User: The target is a VapC family toxin from Candidatus Accumulibacter: MTTVLVDSCVIIDLLAAESDWYEWAMATISALSESRALAINQIIYAEIAAVYDTPADLELALAPFEFIRLSLPWEAAFLSGTAYRIYRQRGGHRRSPLPDFYIGAHAMTAGMALLTRDETRYRGYFPRLRLITPTTE

The starting binder is a nanobody: QVQLQESGGGLVQAGGSLRLSCAASGTLISKYNMGWYRQAPGKQREWVAGISINGKTYYADFVKGRFTISRDNAKNTVFLQMNSLKPEDTAVYYCNRPFASSFGGGMPWGKGTQVTVSS

Where do they meet?

Model: On a mostly helical face of the target, including L15, Y22, M26, S30, S33, V51, L60, P64 and F65, along with loop residues such as A16, A17, Y52 and E66. Nanobody positions are numbered sequentially along the chain. All structures and outcomes here are computed predictions, and real binding may differ.

User: Each trial swaps residues in the working design, the best binder so far. What does S52F+Y58V do in CDR2?

Model: It is predicted to stabilize the complex and becomes the working design. Binder S52 only grazed target S30, whereas F52 packs against it. V58 gives up the tyrosine's hydrogen bond to target S33 but stays against target E66, and binder N54 gains a hydrogen bond to target E34. The ring may fill spare room, though the swaps' effects cannot be separated.

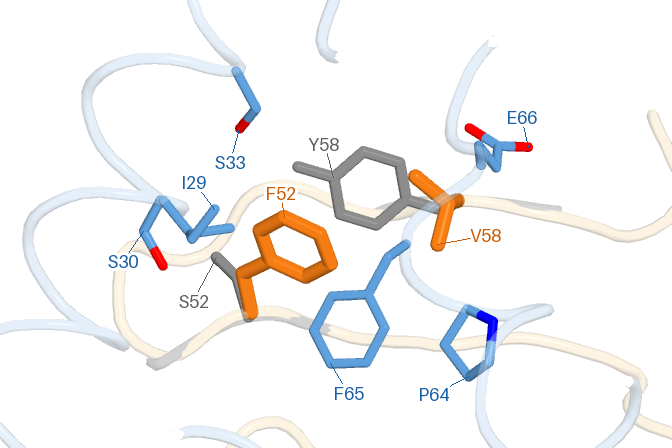
S52F and Y58V near target S30, S33 and E66, with old side chains gray, new ones orange and target residues blue. In every panel, a dashed line is a polar contact in that particular model; the discussion ignores those that don't recur across predictions.

User: What about R97V+S102K in CDR3?

Model: The modelled interface is no better or worse, so neither is kept. V97 loses the arginine's contact with target A17 and its hydrogen bond to the target L14 backbone. K102 trades a hydrogen bond to the target V51 backbone for a salt bridge with target D53. Gains and losses may cancel.

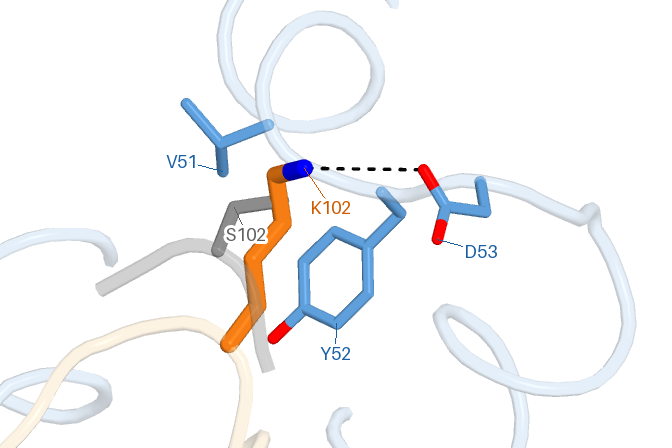
S102K beside target V51, Y52 and D53.

User: And F103Y+G105Y, further along that loop?

Model: No real change is expected, and the working design stays. Y103 rests on target V51 as the phenylalanine did. G105 brushed target A17, but Y105 finds no lasting partner, so the added ring seems to go unused.

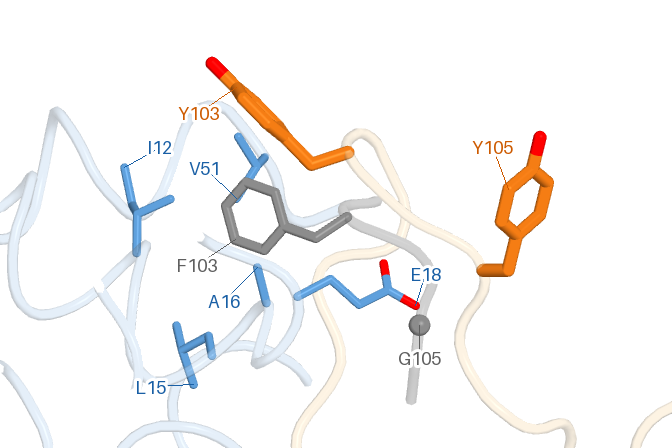
F103Y and G105Y with target A16, E18 and V51.

User: How does I53T+A100L fare?

Model: The modelled interface improves, and both swaps carry forward. In CDR3, L100 keeps alanine's contacts with target L15 and Y52 and also reaches A16. In CDR2, T53 largely withdraws from target M26, which isoleucine packed against. Leucine filling a hydrophobic recess is a plausible reason, although it is not tested alone.

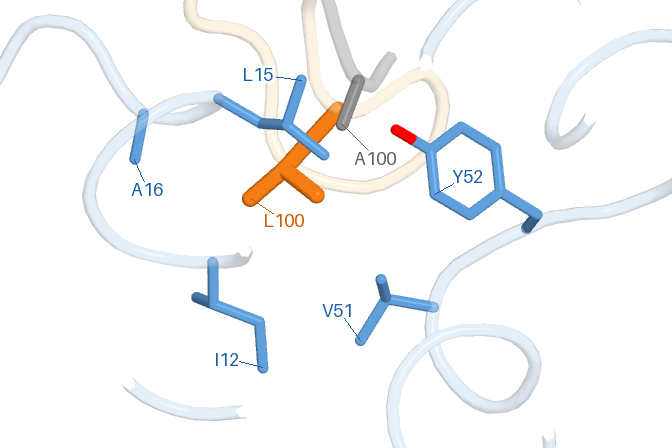
A100L among target I12, L15, A16, V51 and Y52.

User: What happens with F52T+P98F?

Model: This is predicted to destabilize the complex severely and is discarded. Binder P98 lay against target P64 and F65, while F52 lightly touched those residues, M26 and S30. The variant has no reliable predicted arrangement, so its contacts cannot be read. Replacing a compact, rigid proline may disturb CDR3, but losing the ring at 52 could also matter.

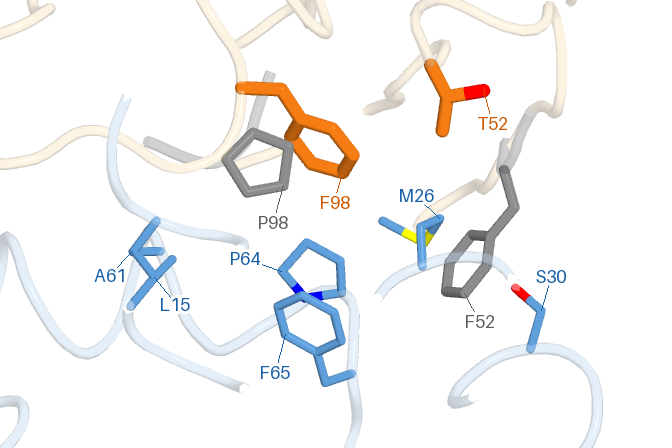
F52T and P98F with target M26, S30, P64 and F65.

User: What about N33L+F99A+G105D?

Model: The trio is expected to help and joins the working design. In CDR1, N33 touched target M26, and L33 extends to P64 and F65 as well, a nonpolar patch that should suit leucine. A99 retains the hydrogen bond to target Y52, which uses the binder's backbone and needs no ring. D105 goes beyond glycine's slight contact, packing against target A16 and hydrogen bonding to the A17 backbone. No single swap can take the credit.

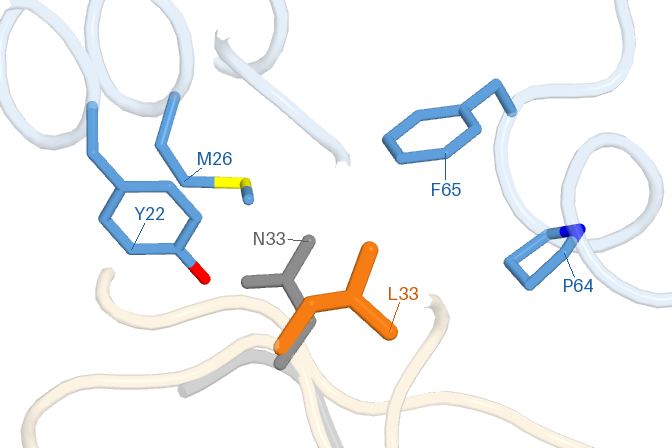
N33L beside target Y22, M26, P64 and F65.

User: And P98Y+F103W?

Model: The modelled interface deteriorates sharply, so both are dropped. Y98 keeps proline's contacts with target A61 and F65, adds L15 and P64, and hydrogen bonds to the A61 backbone. W103 packs against target A50 and V51, where phenylalanine only grazed V51. However, binder A99 and D105 lose their hydrogen bonds, and framework R45 leaves target L60. The larger rings may gain local contacts by displacing their neighbours.

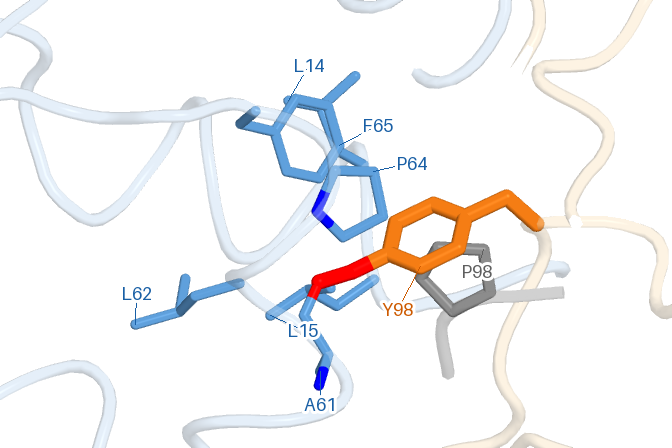
P98Y among target L15, A61, P64 and F65.

User: What does K56R+S101A do?

Model: It is predicted to leave stability about the same and is not adopted. In CDR2, R56 hydrogen bonds to target S33 just as lysine did. In CDR3, A101 rests on target Y52 like the serine, suggesting that the hydroxyl is dispensable.

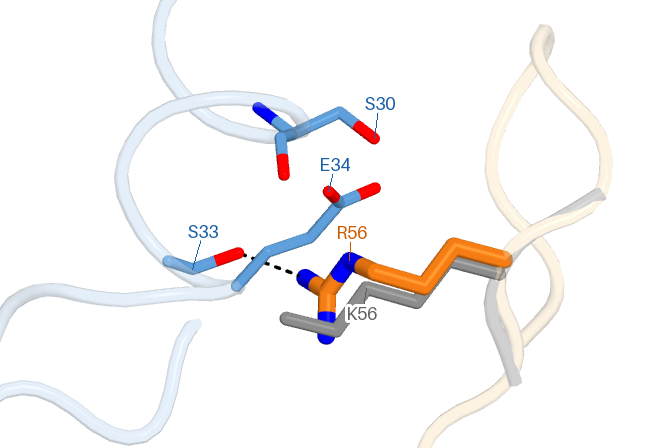
K56R near target S30, S33 and E34.

User: And K56R+G104S?

Model: The modelled interface holds level, and the working design stands. R56 now lies against target S33 without the hydrogen bond, and neither glycine nor serine at 104 engages the target. Binder D105 loses its bond to target A17 and sits near the like-charged target E18, while binder K31 gains a backbone hydrogen bond to target Y22.

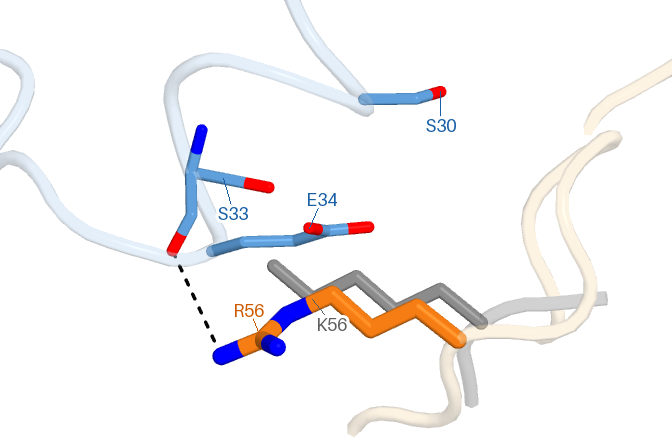
K56R alongside target S30, S33 and E34.

User: What if the pair is K56R+F103S?

Model: That is expected neither to help nor to hurt, so it is set aside. R56 keeps the hydrogen bond to target S33 and packs against it. S103 loses phenylalanine's faint contact with target V51, so that ring probably contributes little to the working design.

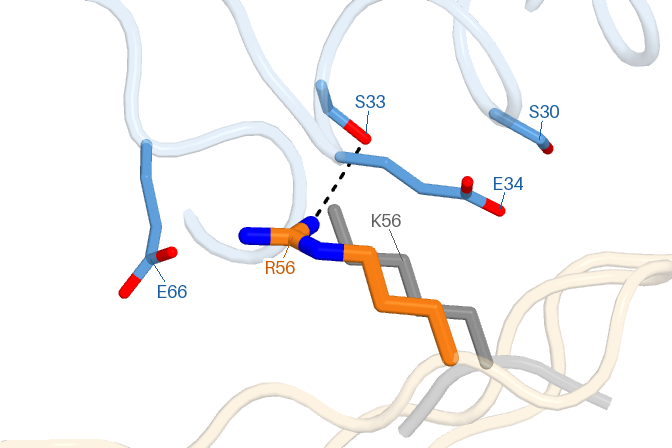
K56R with target S30, S33, E34 and E66.

User: How about I29V+K56R?

Model: Predicted stability is essentially unchanged, and neither is retained. Binder position 29, in CDR1, makes no lasting target contact as isoleucine or valine. R56 again bonds to target S33. Binder K31 gains its backbone bond to target Y22 while binder Y32 slips off that residue.

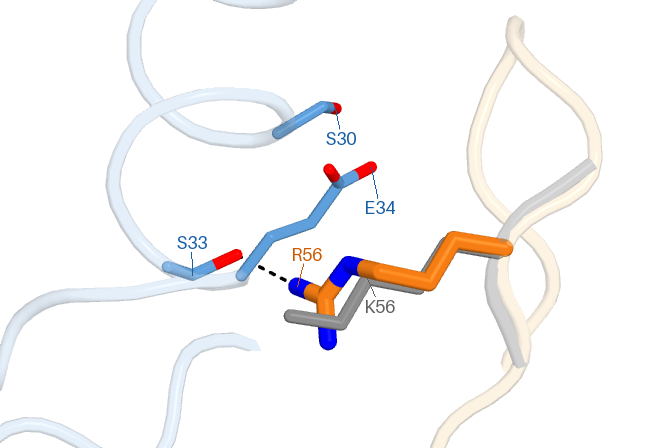
K56R next to target S30, S33 and E34.

User: And S101A+F103S together?

Model: The modelled interface is about as good as before, so the working design stays. A101 takes over serine's contact with target Y52, and S103 no longer brushes target V51. This stretch of CDR3 appears to tolerate smaller side chains.

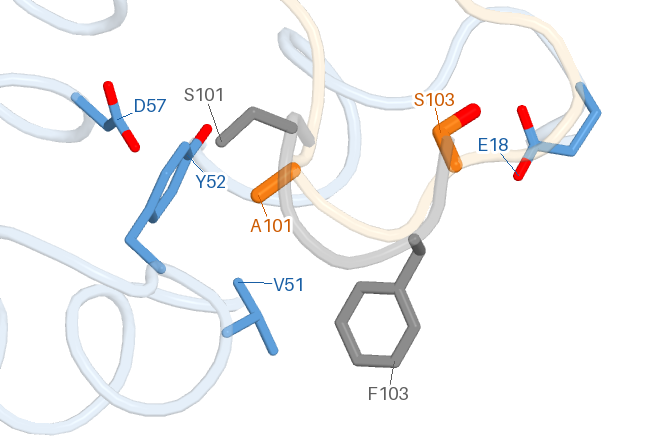
S101A and F103S near target V51, Y52 and D57.

User: What comes of A99S+D105G?

Model: Little difference is expected, and the pair is not kept. S99 preserves the backbone hydrogen bond to target Y52. G105 abandons aspartate's contacts with target A16 and A17, while binder K31 and T53 pick up target Y22 and M26. Either the aspartate matters little or those gains compensate.

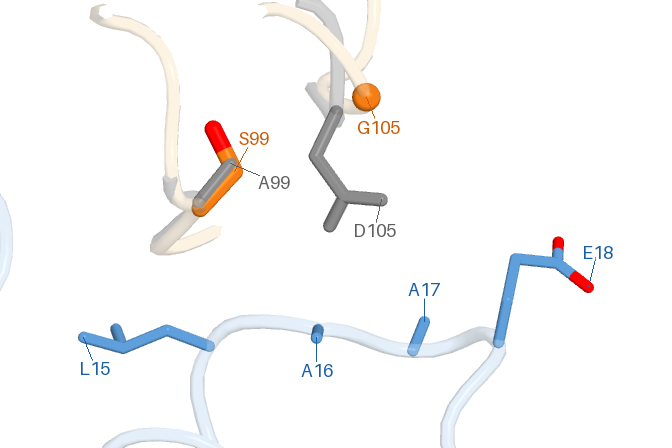
A99S and D105G with target L15, A16, A17 and E18.

User: What about Y32F+S102T?

Model: The complex is predicted to be about equally stable, so nothing carries forward. In CDR1, F32 packs against target A17 and Y22 as tyrosine did, suggesting that the ring is enough. T102 replaces serine's hydrogen bond to the target V51 backbone with packing on that residue.

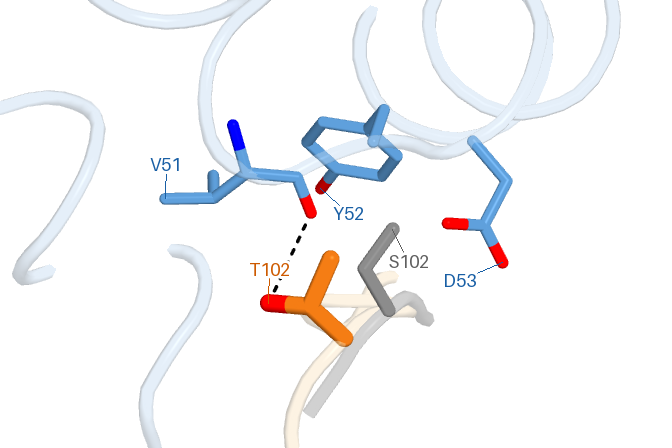
S102T beside target V51, Y52 and D53.

User: And the combination K56R+S101A+G104S?

Model: The modelled interface neither improves nor deteriorates, leaving the working design in place. R56 holds the bond to target S33 and also reaches E34. A101 sits more loosely on target Y52 than serine did, and position 104 still has no partner. Elsewhere, binder F103 gains target L60 and A61, while D105 loses its bond to target A17.

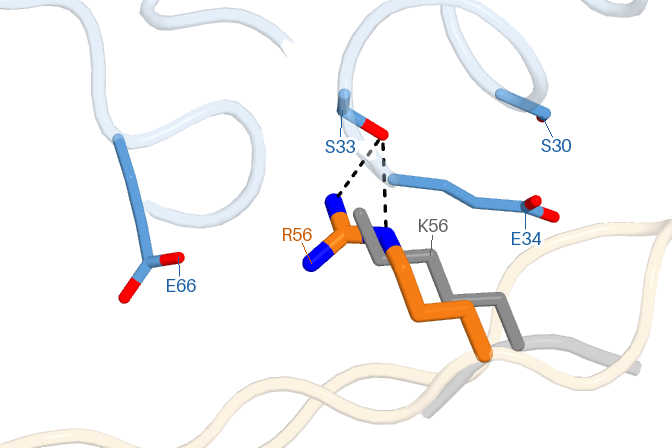
K56R among target S30, S33, E34 and E66.

User: What does L33K+L100N do?

Model: It is expected to hurt badly and is rejected. Binder L33 lay against target M26, P64 and F65. L100 nestled among target I12, L15, A16 and Y52, with a backbone-to-backbone hydrogen bond to L15. The variant yields no trustworthy arrangement to inspect. Burying a charge or an amide against nonpolar surfaces is probably costly, though either swap could dominate.

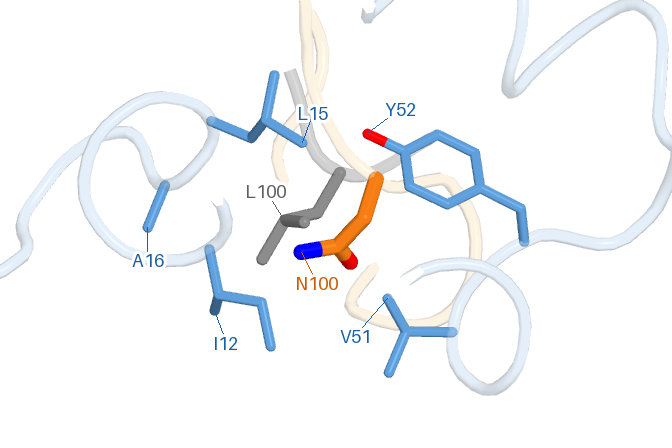
L100N with target I12, L15, A16, V51 and Y52.

User: How does V58S+D105G fare?

Model: No appreciable shift in stability is predicted, and neither is adopted. V58 packed against target P64 and E66, whereas S58 stays on E66 and hydrogen bonds to the P64 backbone. G105 again gives up target A16 and A17, and binder K56 loses its bond to target S33. These polar contacts look replaceable.

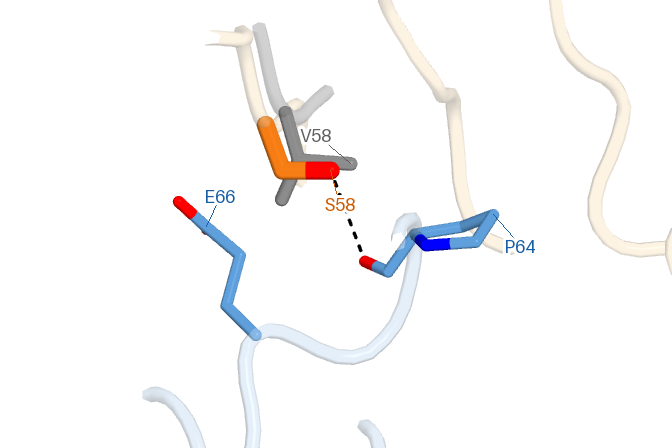
V58S beside target P64 and E66.

User: And K31V+F52S?

Model: The modelled interface deteriorates, so the pair is dropped. In CDR1, V31 only grazes target Y22, as lysine did. F52 packed against target M26, S30 and F65, while S52 merely brushes S30. Binder V58 also leaves target P64, and D105 loses its bond to target A17. The missing ring is the likelier cause, although it is not isolated.

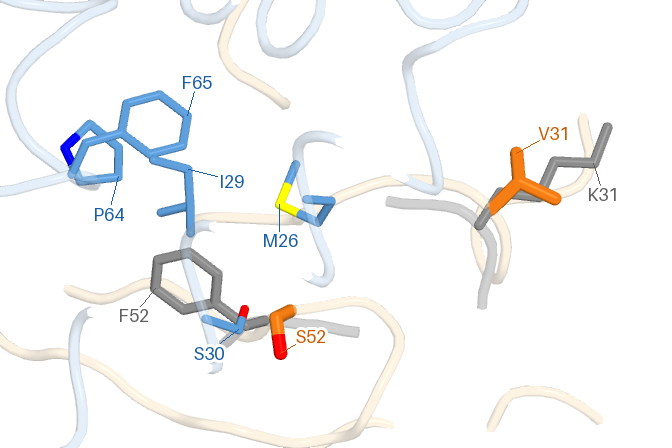
K31V and F52S with target M26, S30, P64 and F65.

User: Which design comes out best overall?

Model: The one carrying N33L+S52F+I53T+Y58V+F99A+A100L+G105D. Its modelled interface is confidently predicted and improves greatly on the start.

Its sequence is: QVQLQESGGGLVQAGGSLRLSCAASGTLISKYLMGWYRQAPGKQREWVAGIFTNGKTVYADFVKGRFTISRDNAKNTVFLQMNSLKPEDTAVYYCNRPALSSFGDGMPWGKGTQVTVSS

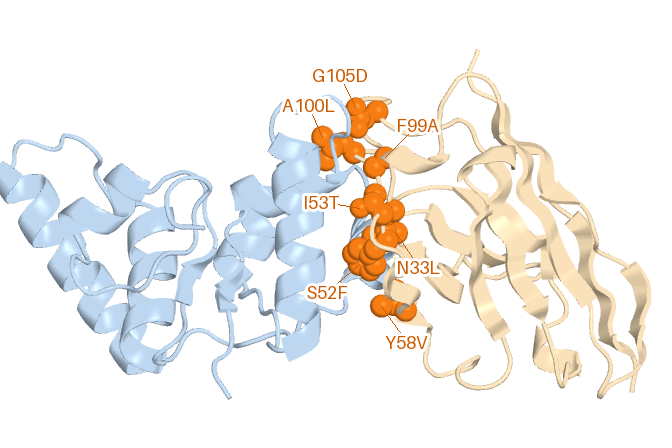
The final complex, with the target pale blue, the binder pale orange and side chains that differ from the start as orange spheres.

User: So what does this target want from a binder?

Model: The predictions favor hydrophobic side chains on two patches. Binder L33 and F52 cover the surface around target M26 and F65, with the compact P98 against target A61 and F65. Binder L100 fills the recess formed by target I12, L15, A16 and Y52. Around them, a ring at binder position 32 meets target Y22, framework Y37, R45 and W109 gather on target L60, and W47 covers target A63 and P64.

The edges appear more forgiving. Binder position 56 accepts lysine or arginine, 58 valine or serine, and 99, which bonds through its backbone, alanine or serine. Changes at 101, 102, 104 and 105 are tolerated, as is shrinking 103.

The predictions argue against combinations that put charged or polar residues at 33 and 100, remove the ring at 52, or replace P98 with a large aromatic. Those warnings all come from paired swaps, so the individual causes remain inferences.